Interviewer: The target is a nucleotidyltransferase from candidate phyla bacteria.

Target sequence: MNNALESITDDFNKALNRLSEALELAPTRIHKDATIQRFEFCFELSWKTIKLFLNNQGIECKSPRDCFRRAADYGLIDNPARWFDFLDARNLIAHTYNIKTADKIYKKAAIFRKNAQKLLNELKEQ

Starting antibody Fv: VH: QVQLQQSGPGLVKPSGTLSLTCAVSGASISGGHRWSWVRQSPGRGLEWIGGIRPRRSPLYSPSLKSRVTMSVDQPKNQFSLHLTSVTAADTAVYYCARLTESQAYWGQGTLVTVSS VL: DIQLTQSPSSLSVSVGDRVTITCRASQAIEDELAWYQQKPGKAPKLLLYAADRLQSGVPSRFSGSGSGTDFTLTISSLQPEDFATYYCQHSDDKYFFGGGTKVEIK

The two are predicted to dock like this:
Amino acid sequence: MNNALESITDDFNKALNRLSEALELAPTRIHKDATIQRFEFCFELSWKTIKLFLNNQGIECKSPRDCFRRAADYGLIDNPARWFDFLDARNLIAHTYNIKTADKIYKKAAIFRKNAQKLLNELKEQ
Amino acid sequence: QVQLQQSGPGLVKPSGTLSLTCAVSGASISGGHRWSWVRQSPGRGLEWIGGIRPRRSPLYSPSLKSRVTMSVDQPKNQFSLHLTSVTAADTAVYYCARLTESQAYWGQGTLVTVSS
Amino acid sequence: DIQLTQSPSSLSVSVGDRVTITCRASQAIEDELAWYQQKPGKAPKLLLYAADRLQSGVPSRFSGSGSGTDFTLTISSLQPEDFATYYCQHSDDKYFFGGGTKVEIK
Repeated sequence: MNNALESITDDFNKALNRLSEALELAPTRIHKDATIQRFEFCFELSWKTIKLFLNNQGIECKSPRDCFRRAADYGLIDNPARWFDFLDARNLIAHTYNIKTADKIYKKAAIFRKNAQKLLNELKEQ
Repeated sequence: QVQLQQSGPGLVKPSGTLSLTCAVSGASISGGHRWSWVRQSPGRGLEWIGGIRPRRSPLYSPSLKSRVTMSVDQPKNQFSLHLTSVTAADTAVYYCARLTESQAYWGQGTLVTVSS
Repeated sequence: DIQLTQSPSSLSVSVGDRVTITCRASQAIEDELAWYQQKPGKAPKLLLYAADRLQSGVPSRFSGSGSGTDFTLTISSLQPEDFATYYCQHSDDKYFFGGGTKVEIK
């Protein structure tokens, strides 16, 4: 693992720990908002870490969807469809944020945490 | 598309070693996927035996761990199962597979009979 | 390790019946549950994954529900081609199967 990949993987780990902390709190409106912000940051790091990892393997991907497809082909993730759901949830933050979408995003963030932890563990074993 | 082709003997003597090989086409075995063996005997249904990734320690079913070994042959794009000290209880159809949460690719199955 | 308990072990049903099969995990597994269909002489076929997601090409009469420890496969109106054995599976890094449920003609 080179220095740049190690650095972004460490950042991803830290972001995931902060997301996990927020998810352990009672699901008040304030705590859900904090979880959503941490989800967004952690999600961005997850696909950028995949992108850098795959690039180091000679595999270029130019978008989150492309990176998730190629990560699945490589064996880093099991199910790209789950990661497309996480991307959709991230896009709701950027374009349409209200109580209804916030609750939807919060539910996805909870599922994302376990999937992101599996990805992080796989990346560390490389 | 991923295809799995099994080979190996269908008859094994008691106390012997069951050995099966699975040849993979349509995907590289070196890509980090977990490659599994599953067996099915009358009255027991499907039993996951274990799974292996290249250059990683395999995972084995606890009930078989002491008798099972798996390996990957990256140049041949194959993976193998070895089960030692077999008894009649090991008589089953054995499948190789690539199992993920959303995909399952199966070999054709091999009936292995443990008999004198 | 996770143990999966399916019930019932067998069902005698007629075409058109609503069929419900349950699977209970020994510990909470979130939505990490798949359902497989197997016909005699064939490898198992993946029907559903992530508890409730239908695999491509699987008829919409099949549905899944549950999370945590209790999961259900439902066939809303059984068709002749649905007589088979059904297995739940914990889809994680170890792929343990339930004991199976044989659905047979009454």

Designer: All structures and outcomes here are computed predictions, and none has been tested experimentally.

Interviewer: Numbering sequentially along the antibody's heavy chain (HC) and light chain (LC), is HC S102K predicted to weaken or strengthen association with the target?

Designer: Weaken it, by a lot. HC S102, in CDR-H3, hydrogen-bonds to the target's loop residue N79 and rests against it. With lysine, the model cannot place the binder reliably, so the new contacts are unknown. My inference is that a long side chain does not fit where a small hydroxyl does.

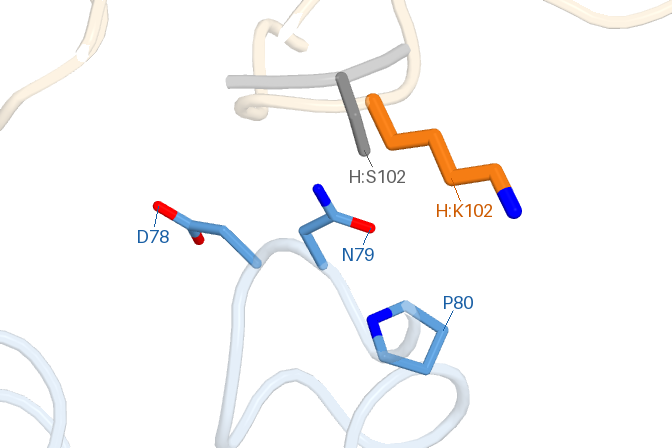
HC S102K is shown beside target D78, N79 and P80, with the old side chain gray, the new one orange and target residues blue. Dashes in these pictures mark polar contacts in a single prediction; a bond that most other predictions lack is treated as absent in the text.

Interviewer: Would you expect HC R56Y to loosen the binder's hold?

Designer: Yes, the predicted hold loosens. HC R56, in CDR-H2, lies against E125 on a target helix and forms a salt bridge with it. The tyrosine variant has no dependable binding geometry. A rigid, bulky ring may be a poor partner for that carboxylate.

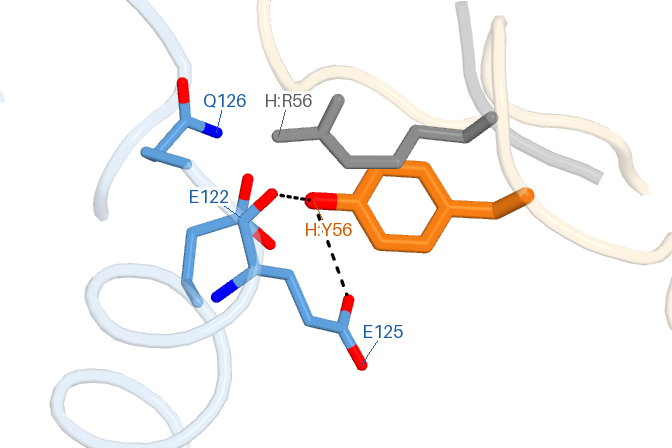
HC R56Y is shown with target E122, E125 and Q126.

Interviewer: Would HC H33W together with HC R56Y tighten or loosen the modelled grip?

Designer: Loosen it sharply. HC H33, in CDR-H1, hydrogen-bonds to the backbone of target D73 and sits against G75, while HC R56 pairs with E125. Neither replacement can be positioned with confidence. This fares worse than HC R56Y alone, so the tryptophan probably adds its own penalty, perhaps by being too large to lie so close to the target's backbone.

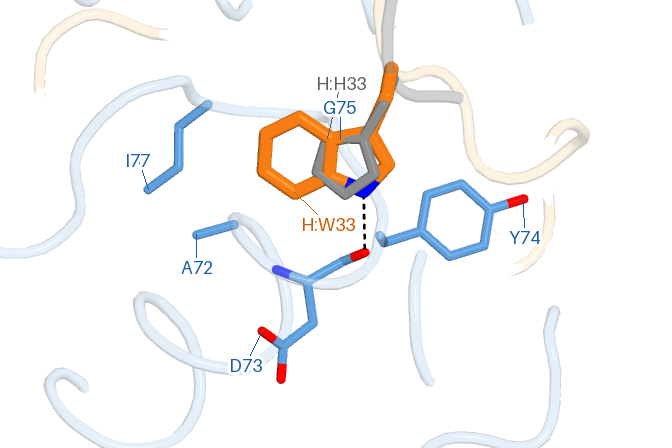
HC H33W is shown with target A72, D73, Y74, G75 and I77.

Interviewer: What is the expected binding outcome of HC R53Y with HC T100R?

Designer: Probably diminished binding. HC R53, in CDR-H2, makes salt bridges to target E122 and E125, and HC T100, in CDR-H3, touches target D78. The variant's placement is uncertain. Tyrosine gives up a matching charge, and arginine may crowd the space beside D78, but this trial cannot separate their effects.

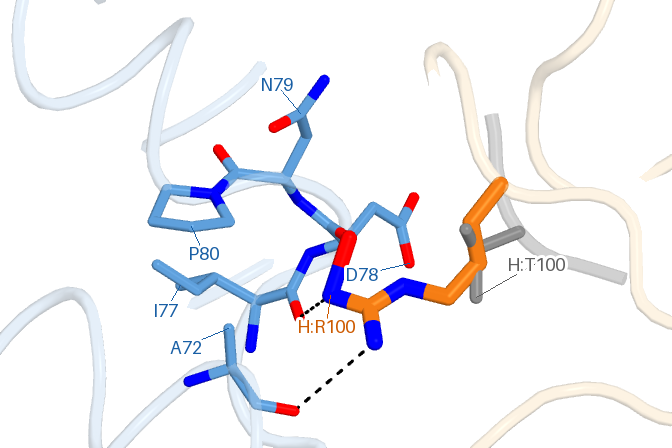
HC T100R is shown with target I77, D78, N79 and P80.

Interviewer: True or false: HC R56N would boost predicted affinity.

Designer: False; predicted affinity stays about level, and the current lead is still the starting design. Asparagine trades the salt bridge to target E125 for a hydrogen bond and keeps the close contact. Taken with the tyrosine result, this suggests the position needs a well-placed hydrogen-bond donor more than a positive charge.

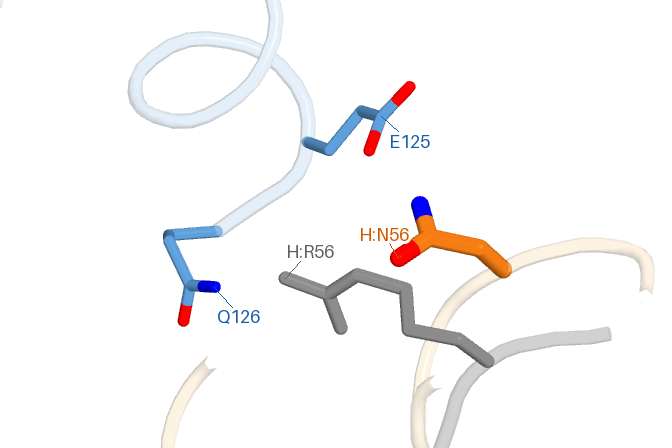
HC R56N is shown with target E125 and Q126.

Interviewer: Does combining HC R56G and LC R53L weaken or strengthen the computed association?

Designer: It weakens it. Glycine leaves no side chain to meet target E125. LC R53, in CDR-L2, forms a salt bridge with target D85, though it also sits near the target's positive R82 and K108. Leucine would remove the attraction along with the repulsion. No trustworthy complex emerges, and either swap could be responsible.

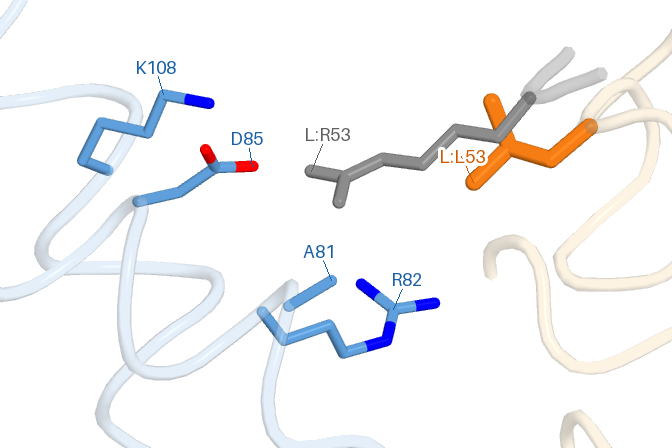
LC R53L is shown with target A81, R82, D85 and K108.

Interviewer: Would you expect HC S102Q to loosen the hold?

Designer: Yes, it loosens in the prediction, though less than with lysine. Glutamine could in principle replace serine's hydrogen bond to target N79, yet the model settles on no clear arrangement. Since a neutral and a charged replacement both lose ground, length looks like the shared problem.

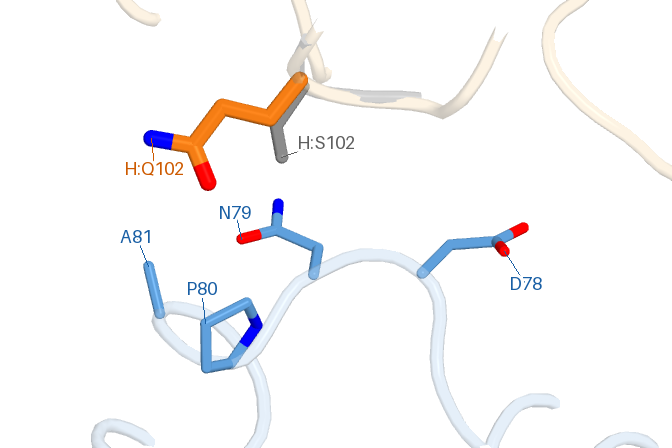
HC S102Q is shown with target D78, N79, P80 and A81.

Interviewer: Would HC E101K plus LC E32W tighten or loosen the predicted grip?

Designer: Loosen it greatly. HC E101, in CDR-H3, hydrogen-bonds to target N79, forms a salt bridge with R82 and presses against both. LC E32, in CDR-L1, pairs with target K114 and K118. The variant cannot be placed convincingly. Lysine would bring a like charge toward R82, and tryptophan would put bulk where an acid meets lysines. Both are plausible costs, but I cannot apportion them.

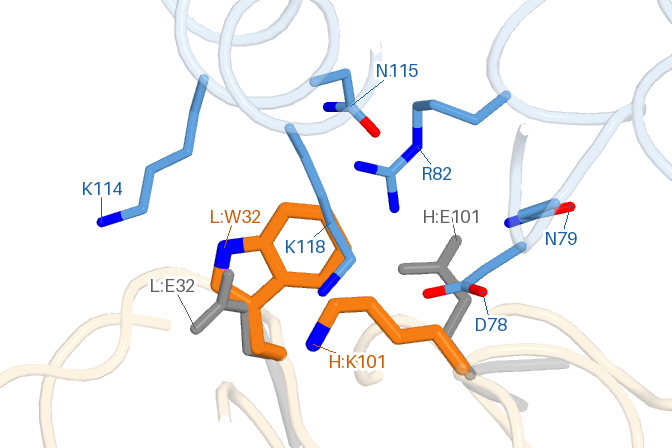
HC E101K and LC E32W are shown with target N79, R82, K114 and K118.

Interviewer: What binding outcome is expected for HC R53Q?

Designer: Probably reduced binding. The arginine's salt bridges to target E122 and E125 are unavailable to glutamine, and the complex becomes ill-defined. This swap comes alone, so it points to HC R53 itself, whose charge and reach likely both matter. It also fits the earlier loss in the pair containing HC R53Y.

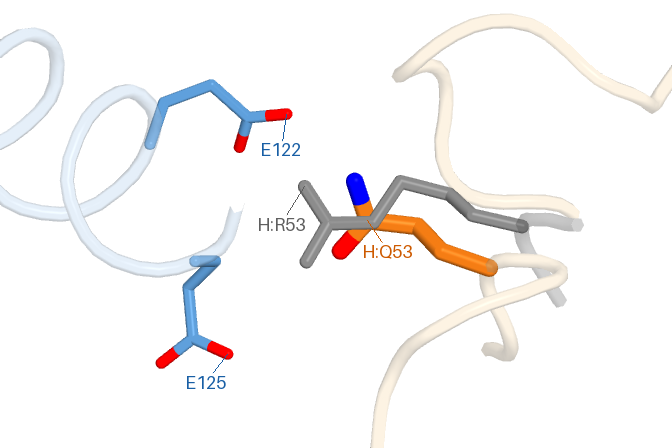
HC R53Q is shown with target E122 and E125.

Interviewer: True or false: LC E30R would raise the modelled affinity.

Designer: False; modelled affinity hardly moves, so the swap is not kept. LC E30, in CDR-L1, has a salt bridge to target K114. Arginine lies against that lysine despite their like charges, and LC E32 loses its bridge to target K118. The contacts do not explain why this costs so little, but the charge at LC position 30 seems dispensable.

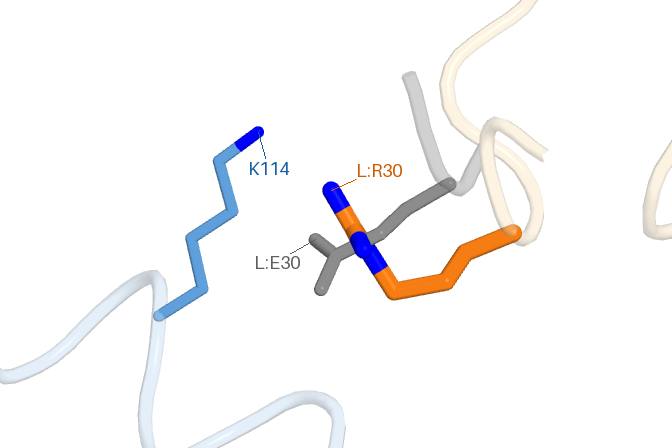
LC E30R is shown with target K114.

Interviewer: Is the LC E32Q variant predicted to weaken or strengthen the association?

Designer: Neither, and the current lead stays. Glutamate's salt bridges to target K114 and K118 give way to a hydrogen bond with K114, and the side chain still leans on that lysine. A neutral polar residue of similar shape appears sufficient, perhaps because salt bridges at a protein's surface often contribute only modestly.

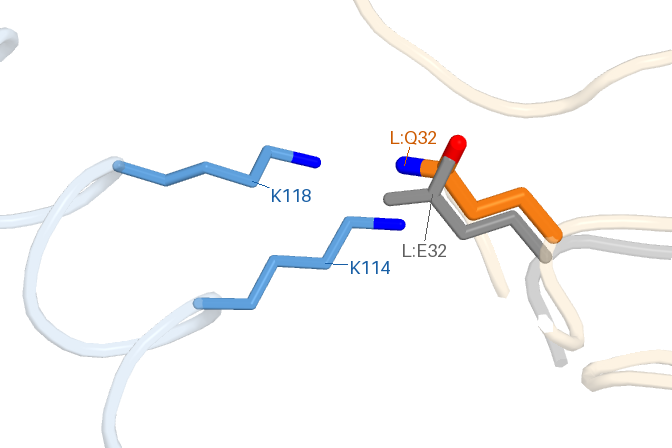
LC E32Q is shown with target K114 and K118.

Interviewer: Would you expect HC G32L to loosen the hold?

Designer: No, the predicted hold tightens substantially, and this becomes the current lead. HC G32, in CDR-H1, offers only a backbone-to-backbone hydrogen bond with target Y74. Leucine keeps that bond and nestles against target F53, Y74, G75, L76 and E122. It probably fills a largely hydrophobic patch that glycine leaves uncovered, burying nonpolar surface without sacrificing the backbone pairing.

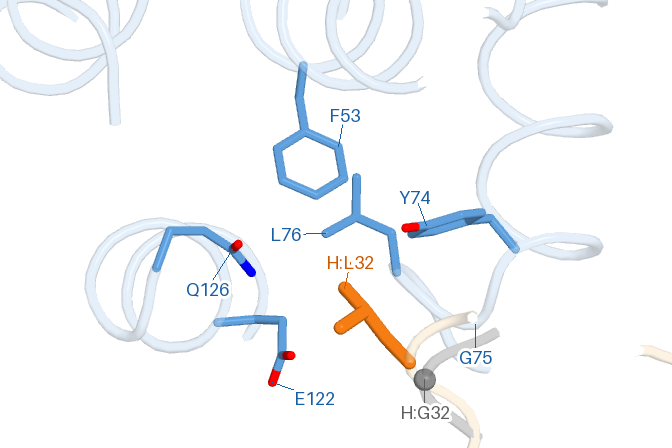
HC G32L is shown with target F53, Y74, G75, L76, E122 and Q126.

Interviewer: On that lead, would LC D31Y tighten or loosen the computed grip?

Designer: Loosen it severely, so the aspartate stays. LC D31, in CDR-L1, forms a salt bridge with R82 on a target helix. Tyrosine lies against target R82 and K114 but cannot balance their charge. The added contact apparently does not compensate for losing a compact acid beside R82.

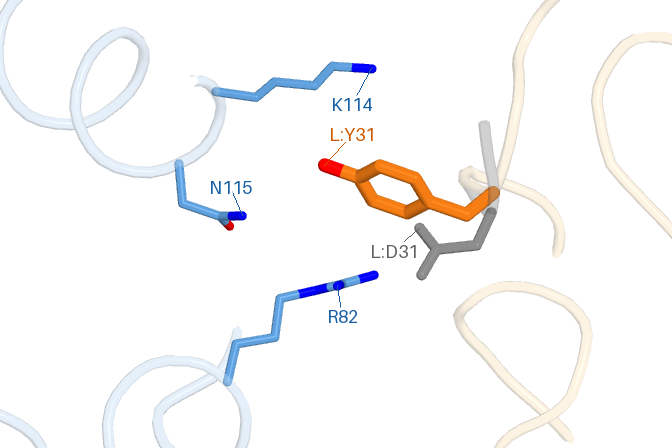
LC D31Y is shown with target R82, K114 and N115.

Interviewer: What is the expected binding outcome of LC E30D with LC Y95I?

Designer: Probably improved binding, and both swaps join HC G32L in the current lead. The shorter acid at LC position 30 keeps the salt bridge to target K114. LC Y95, in CDR-L3, only grazes target D78, and isoleucine makes no consistent contact with the target. Meanwhile, HC H33 stops resting on target Y74, and LC D92 loses its salt bridge to target K118. These contacts do not account for the gain, and neither swap can be credited alone.

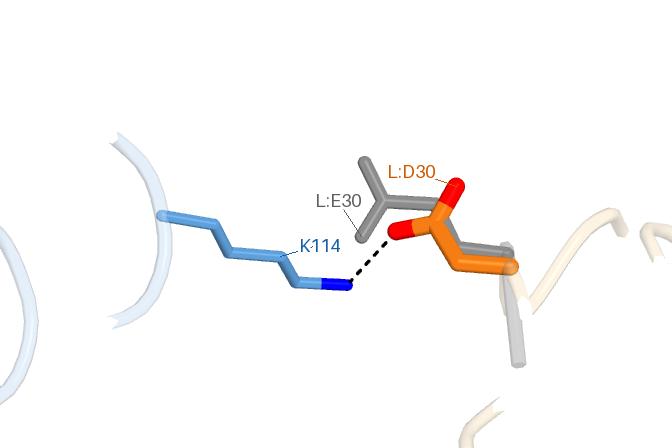
LC E30D is shown with target K114.

Interviewer: Which design comes out best overall?

Designer: The one carrying HC G32L, LC E30D and LC Y95I. It is predicted to bind far better than the starting design, and its interface is modelled with confidence.

Final sequence: VH: QVQLQQSGPGLVKPSGTLSLTCAVSGASISGLHRWSWVRQSPGRGLEWIGGIRPRRSPLYSPSLKSRVTMSVDQPKNQFSLHLTSVTAADTAVYYCARLTESQAYWGQGTLVTVSS VL: DIQLTQSPSSLSVSVGDRVTITCRASQAIDDELAWYQQKPGKAPKLLLYAADRLQSGVPSRFSGSGSGTDFTLTISSLQPEDFATYYCQHSDDKIFFGGGTKVEIK

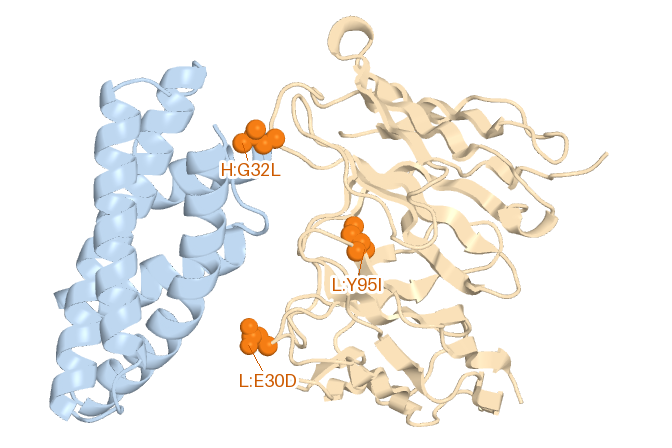
The whole final complex is shown with the target pale blue, the binder pale orange and the side chains that differ from the start as orange spheres.

Interviewer: What does this target want from a binder?

Designer: The predictions favor a hydrophobic side chain, here leucine, at HC position 32, covering target F53, Y74 and L76 while its backbone bonds to Y74. Next door, they favor histidine at HC position 33, hydrogen-bonding to the target's backbone from A72 to G75.

Around that anchor, they favor matched polar partners: arginine at HC position 53 for target E122, small serine at HC position 102 for target N79, and aspartate at LC position 31 for target R82. HC E101 also engages target N79 and R82, and LC R53 pairs with target D85. Both look worth keeping, though neither is changed alone in any trial.

Other positions are more forgiving. HC position 56 accepts arginine or asparagine opposite target E125, and LC position 32 accepts glutamate or glutamine opposite target K114. LC position 30 tolerates either charge, although the best design has aspartate there, together with LC I95.

The predictions argue against lengthening HC S102, neutralizing HC R53, or putting large aromatic rings at HC position 56, LC position 31 and probably HC position 33. They favor added bulk where it meets the target's hydrophobic patch and displaces no polar contact.